Nanobody substitutions against a Pseudoalteromonas HPt domain

The starting design was a nanobody (VHH) modelled against a helical face of an HPt domain-containing protein from Pseudoalteromonas. All structures and outcomes here were computed from models of the interface, and none was measured.

Target sequence: MIDKKVFAQLSYDVGEELALQLLSVYVTESREQIKELAISDSLDAIQYLAHILKSNSSSFGACLLAQKCELIEMTAKHHDIKLCELTPLIEKATTLAEQAFSDAIKLIVSKQANHS

Starting nanobody: QVQLVESGGGLVQAGDSLRLSCAASGRTSGLKAAGWFRQALGKEREFVAVISLSDGSTYYTDSVKGRFTISRDNAKNTVYLQMNSLKPEDTAVYYCARSGQLLAIVMGNIDLIDYWGQGTQVTVSS

Here is the predicted structure of the unmutated complex.
Amino acid sequence: MIDKKVFAQLSYDVGEELALQLLSVYVTESREQIKELAISDSLDAIQYLAHILKSNSSSFGACLLAQKCELIEMTAKHHDIKLCELTPLIEKATTLAEQAFSDAIKLIVSKQANHS
Amino acid sequence: QVQLVESGGGLVQAGDSLRLSCAASGRTSGLKAAGWFRQALGKEREFVAVISLSDGSTYYTDSVKGRFTISRDNAKNTVYLQMNSLKPEDTAVYYCARSGQLLAIVMGNIDLIDYWGQGTQVTVSS
Repeated sequence: MIDKKVFAQLSYDVGEELALQLLSVYVTESREQIKELAISDSLDAIQYLAHILKSNSSSFGACLLAQKCELIEMTAKHHDIKLCELTPLIEKATTLAEQAFSDAIKLIVSKQANHS
Repeated sequence: QVQLVESGGGLVQAGDSLRLSCAASGRTSGLKAAGWFRQALGKEREFVAVISLSDGSTYYTDSVKGRFTISRDNAKNTVYLQMNSLKPEDTAVYYCARSGQLLAIVMGNIDLIDYWGQGTQVTVSS
């Protein structure tokens, strides 16, 4: 889900039109990153992807996804961790991501219909 | 791997124009975004402009809209920043950047930027 207070602050900071364009880019880029995260077999790649997803998700108000990605990033840094221990976290992140993307798309469509 | 070399900076008067260039060498596949940041003395580096190398979309910080234009020449692997109607407030070191992620540049996520140039000084006097 997209936290509407966080997205409203972004819209105030950069203007609503640009914020919606960037939210569309966020969905596109983050969907690719989630797919890469889900198939990764490298702790370094998982750490990198989780970091990206955390940072961008925080900026757009996908706060639950950002929190899960922070946990994935921190867990992947642990030198004793095995890839199989990350699997349930990555599966949860995928679920949270699709919920956030669905909400983001609804927001974009709603605002475009009002401004056309 | 990838090296970015800026050129075109200098000392000019308010109202003048400059064109910055950022030539990339090396294997740049997967670097889908190119942009410019600037850092004035005593301030944090800030986003200026970005171009998507995938579809040509451009985004600018508000203070440069209408005055600056980012463009690309794919054959030369070069990105340009045309700076018109320069103001003393535009004085800064300008850095070019390349990233696999457009949002990394627009949102100023320094840690996610894959390659940086060394910077070129732009000084605008009154």

Residues are numbered sequentially along each chain, without an antibody numbering scheme. CDR3 made most of the contacts. Its L103 lay against target L22, V25, Y26, N56 and F60, V106 touched target L22, and the L102 backbone hydrogen-bonded to target E29. Binder Q101 met target I52, and binder L112 met target H51 and I52. In CDR2, Y59 rested on target L18, while CDR1's K32 formed a salt bridge with target E32. This design served as the initial lead, and every substitution below was in the nanobody.

Trial 1. M107Y with L112M, both in CDR3, ranked far worse than the start. M107 had only grazed target L10, L22, S59 and F60, and L112 had covered target H51 and I52. The variant could not be placed reliably. A rigid ring may have crowded the space at 107, but either substitution could have been responsible.

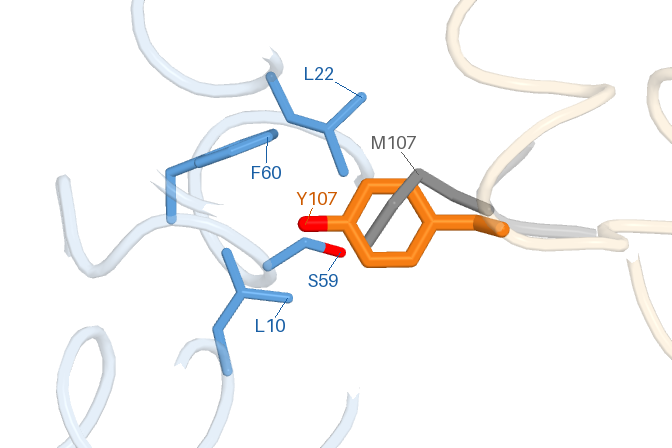
M107Y near target L10, L22, S59 and F60, with the old side chain gray, the new one orange and target residues blue. Only one of the repeated predictions is pictured each time, with dashes for its possible hydrogen bonds; the discussion ignores those that don't recur across predictions.

Trial 2. L102K with L112I sharply reduced predicted binding. No dependable binding mode emerged, so the fate of the backbone bond from binder 102 to target E29 was unknown.

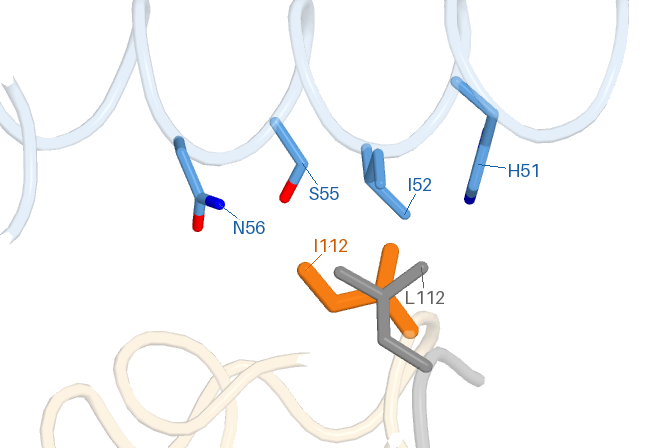
L112I beside target H51, I52, S55 and N56.

Trial 3. L102I with L112I left predicted binding essentially unchanged, and neither was kept. I102 retained the bond to target E29 and added contact with target V25, while binder L103 gained its own backbone bond to E29. I112 held target I52 but lost H51. Only position 102 differed from trial 2, implicating lysine there, perhaps because its charge suited the nonpolar V25 surface poorly.

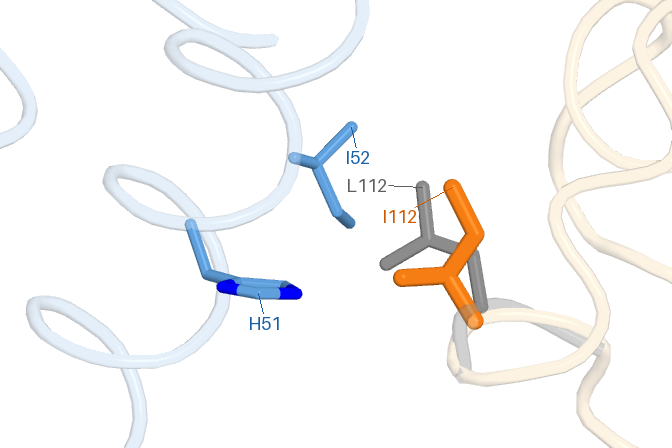
L112I beside target H51 and I52.

Trial 4. L103K alone ranked far worse. The leucine had nestled among target L22, V25, Y26, N56 and F60, and with lysine the model found no convincing arrangement. Burying a charge in this largely hydrophobic patch was probably too costly.

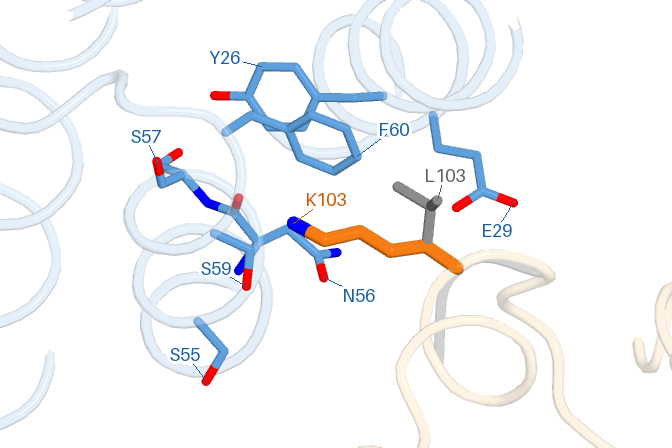
L103K laid onto the earlier design's pose, with target Y26, E29, S55, N56, S57, S59 and F60.

Trial 5. Y59F with L102V improved predicted binding, and the variant became the current lead. Whereas Y59 had met only target L18, F59 also reached target Q21, L22 and V25. Losing the hydroxyl may have let the ring settle onto this mostly nonpolar surface. V102 kept the backbone bond to target E29 and added V25 contact, while binder L103 gained a backbone bond to E29 and lost target L22. Similar gains at 102 and 103 had appeared in trial 3 without benefit, which pointed toward F59 without isolating it.

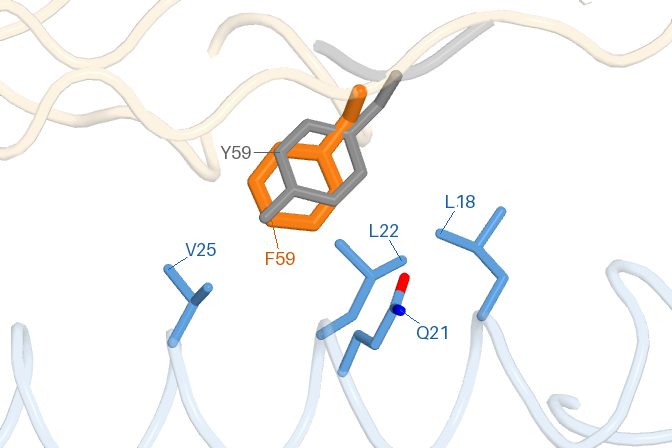
Y59F with target L18, Q21, L22 and V25.

Trial 6. F59N with D111S, in CDR2 and CDR3, ranked far below the current lead. These removed the ring lying along target L18, Q21, L22 and V25 and the carboxylate that hydrogen-bonded to target H51. The resulting complex was too uncertain to show which loss mattered more.

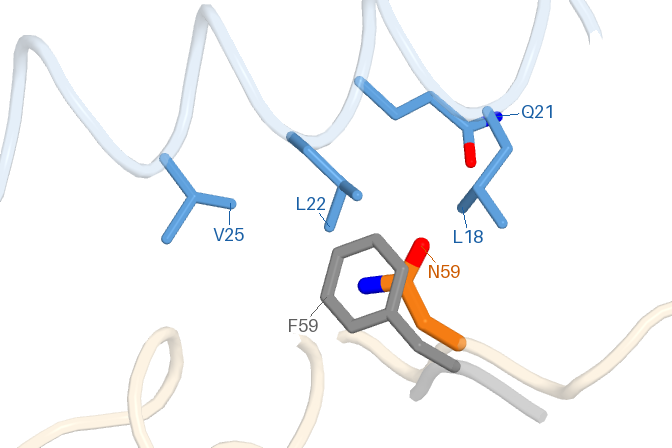
F59N with target L18, Q21, L22 and V25.

Trial 7. Q101F with N109Y, both in CDR3, gave higher predicted affinity, and both were carried forward. Q101 had touched target I52, whereas F101 also spanned target E29 and Q33. N109 had merely brushed target S55, but Y109 lay against it and hydrogen-bonded to its backbone and to target N56. Binder L112 also picked up target H51. The larger rings plausibly covered more surface, with tyrosine's hydroxyl suiting the polar patch, though their contributions could not be separated.

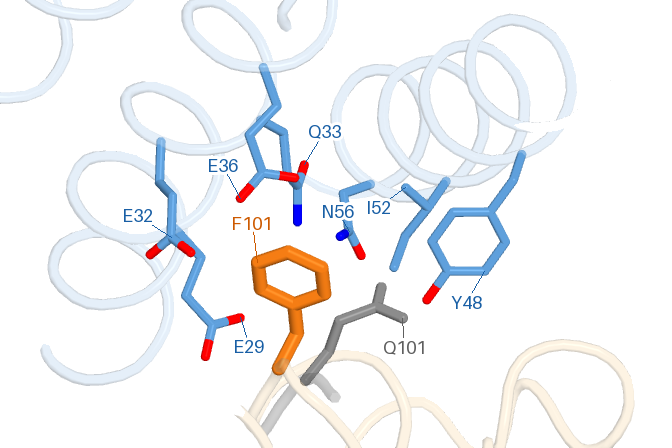
Q101F with target E29, E32, Q33, E36, Y48, I52 and N56.

Trial 8. F59K with L103E lowered predicted affinity greatly. F59 had covered target L18, L22 and V25, and L103 had sat against target V25, Y26, N56 and F60. The variant yielded no trustworthy placement. Both substitutions put charge onto nonpolar surface, and the glutamate may also have been repelled by target E29.

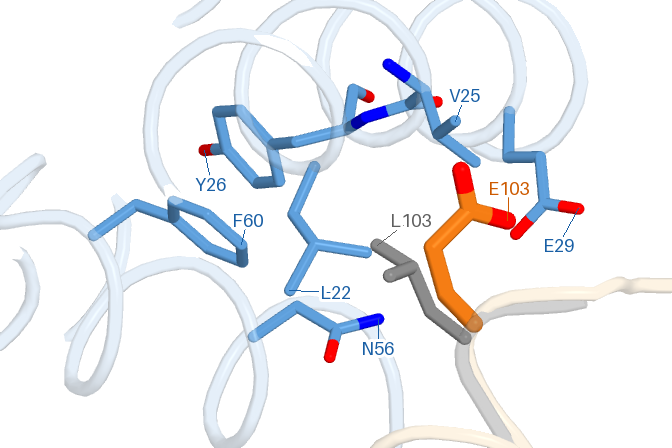
L103E laid onto the earlier design's pose, with target L22, V25, Y26, E29, N56 and F60.

Trial 9. F101N alone ranked far worse than the current lead. The nanobody adopted a different pose, in which N101 hydrogen-bonded to target S55, N56 and S59 in place of the ring's contacts with target E29, Q33 and I52. The new bonds evidently did not compensate, suggesting that the ring had helped hold the earlier orientation.

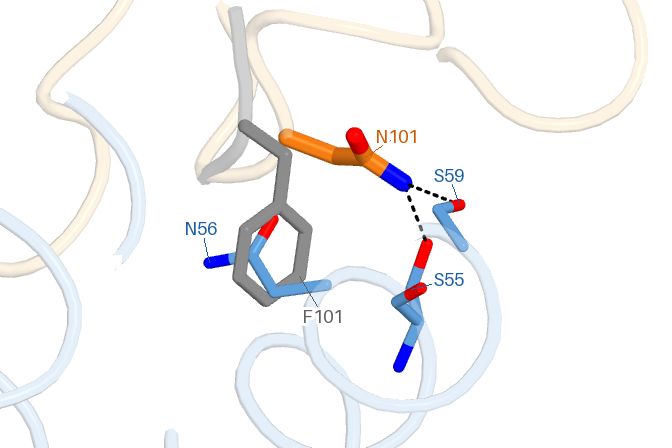
F101N with target S55, N56 and S59, the old binder laid onto the new pose.

Trial 10. Y109S with D111L reduced predicted binding by a wide margin. S109 only skimmed target S55 and lost tyrosine's hydrogen bonds to S55 and N56, presumably because serine was too short. D111 had been marginally in contact with target H51, and L111 found no consistent partner. The visible loss was mostly at 109, although D111L may have contributed.

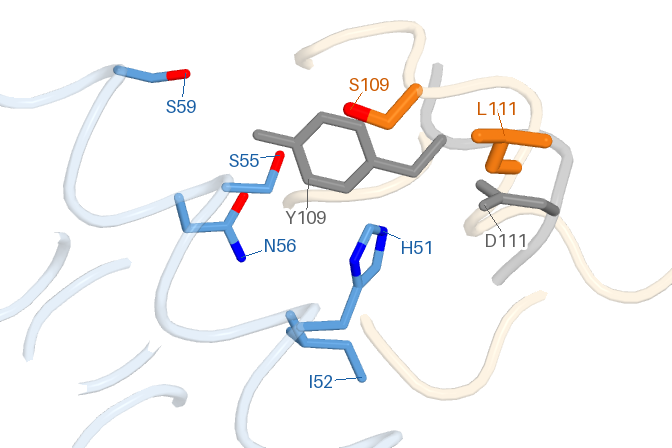
Y109S and D111L with target H51, I52, S55, N56 and S59.

Trial 11. V106A alone greatly improved predicted binding and gave the next lead. Alanine touched target L22 just as valine had, but contacts shifted elsewhere. Binder F59 gained target Q21, binder M107 gained target L10, and framework K65 formed a salt bridge with target E17. Meanwhile, binder K32 lost its bridge to target E32, F101 lost target Q33, and L112 lost target H51. The smaller side chain may have let the nanobody settle closer to the target's L10 and E17 side.

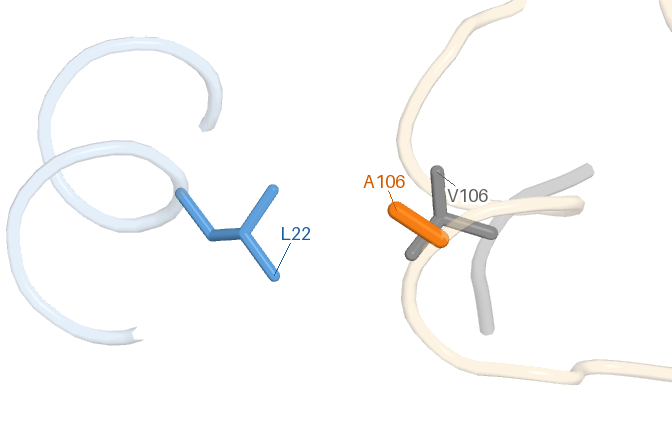
V106A beside target L22.

Trial 12. F101L with L103I ranked far worse than the current lead. Both new residues kept their predecessors' partners, including target E29 and I52 for L101 and the hydrophobic patch for I103. Binder Y109 lost its hydrogen bond to target N56, while binder D111 gained one to target H51. These small shifts did not explain so large a drop.

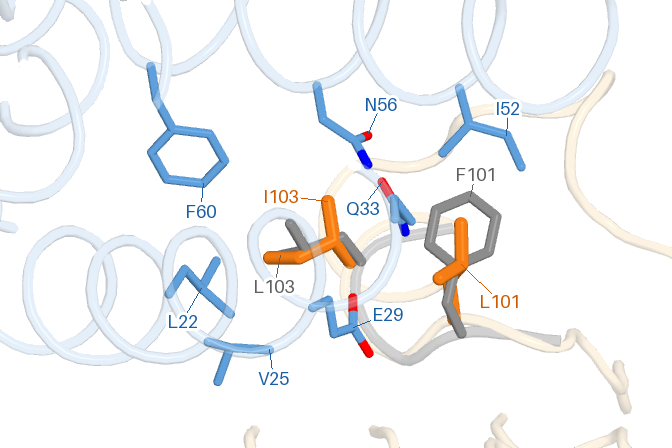
L103I and F101L with target L22, V25, E29, Q33, I52, N56 and F60.

Trial 13. F59M with Y109S reduced predicted binding. M59 kept target Q21 and L22 but exchanged V25 for L18. S109 no longer engaged the target, forfeiting tyrosine's hydrogen bonds to target S55, N56 and S59. Binder A106 lost target L22, binder M107 moved from target L10 to L22, and binder F101 regained target Q33. As in trial 10, losing the tyrosine was a plausible but unisolated cause.

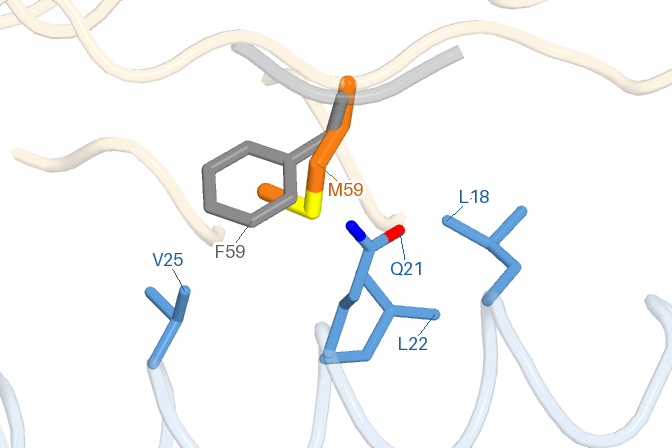
F59M with target L18, Q21, L22 and V25.

Trial 14. F101L with Y109L gave much lower predicted affinity. L101 still met target E29 and I52, and binder D111 gained a hydrogen bond to target H51. L109, lacking a polar group, made only glancing contact with target N56 and S59. The lost tyrosine bonds could account for the drop, but F101L, shared with trial 12, was also suspect.

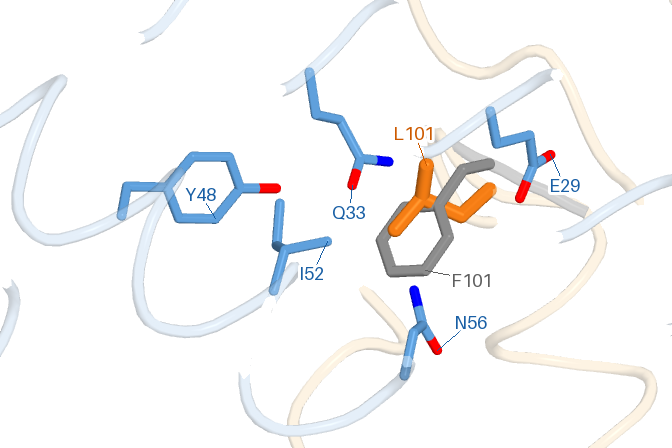
F101L with target E29, Q33, Y48, I52 and N56.

Trial 15. A106K alone ranked far worse. Alanine had rested against target L22, whereas the lysine variant had no credible docked structure. A long, charged side chain probably fitted badly at a nonpolar site where alanine had outperformed valine.

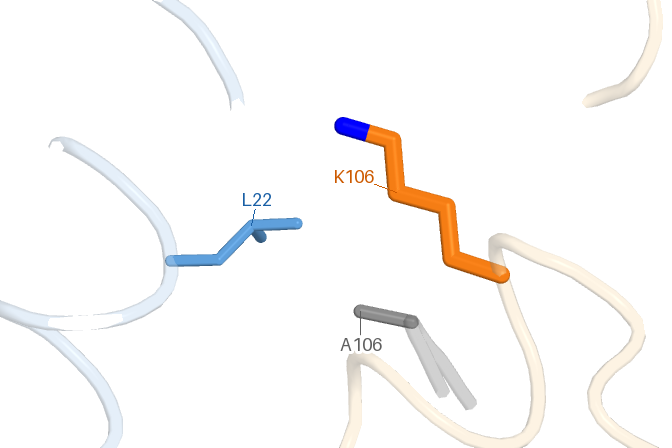
A106K beside target L22.

The best design overall came from trial 11 and carried Y59F, Q101F, L102V, V106A and N109Y. It ranked far better than the start, and its interface was predicted with confidence.

Final nanobody: QVQLVESGGGLVQAGDSLRLSCAASGRTSGLKAAGWFRQALGKEREFVAVISLSDGSTFYTDSVKGRFTISRDNAKNTVYLQMNSLKPEDTAVYYCARSGFVLAIAMGYIDLIDYWGQGTQVTVSS

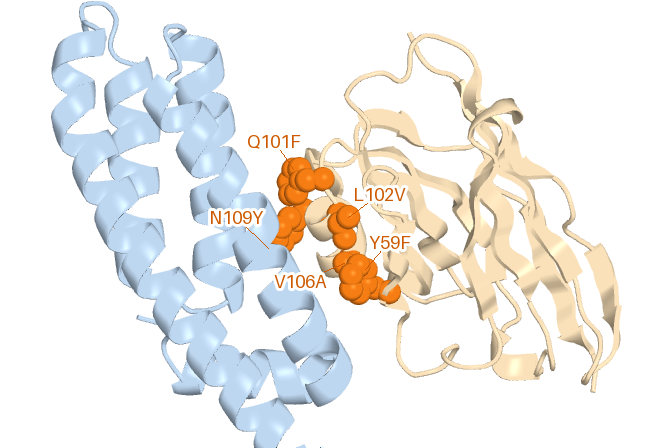
The whole final complex, with the target pale blue, the binder pale orange and side chains differing from the start as orange spheres.

For this target, the predictions favor a nonpolar center built around binder L103, covering target L22, V25, Y26 and F60, with the backbone at binder 102 and 103 bonded to target E29. Around it, they favor phenylalanine at 59 along target Q21, L22 and V25, valine at 102 against target V25, and a small alanine at 106 against target L22. Binder 101 appears to need an aromatic ring over target E29 and I52, and 109 a tyrosine able to reach target S55, N56 and S59. Binder M107 on target L10 and F60, and the salt bridge from binder K65 to target E17, complete the modelled interface. The predictions argue against lysine at 102, 103 or 106 and asparagine at 101. Less firmly, because these were tried only in pairs, they disfavor polar or charged residues at 59, glutamate at 103, and giving up the ring for leucine at 101 or for leucine or serine at 109.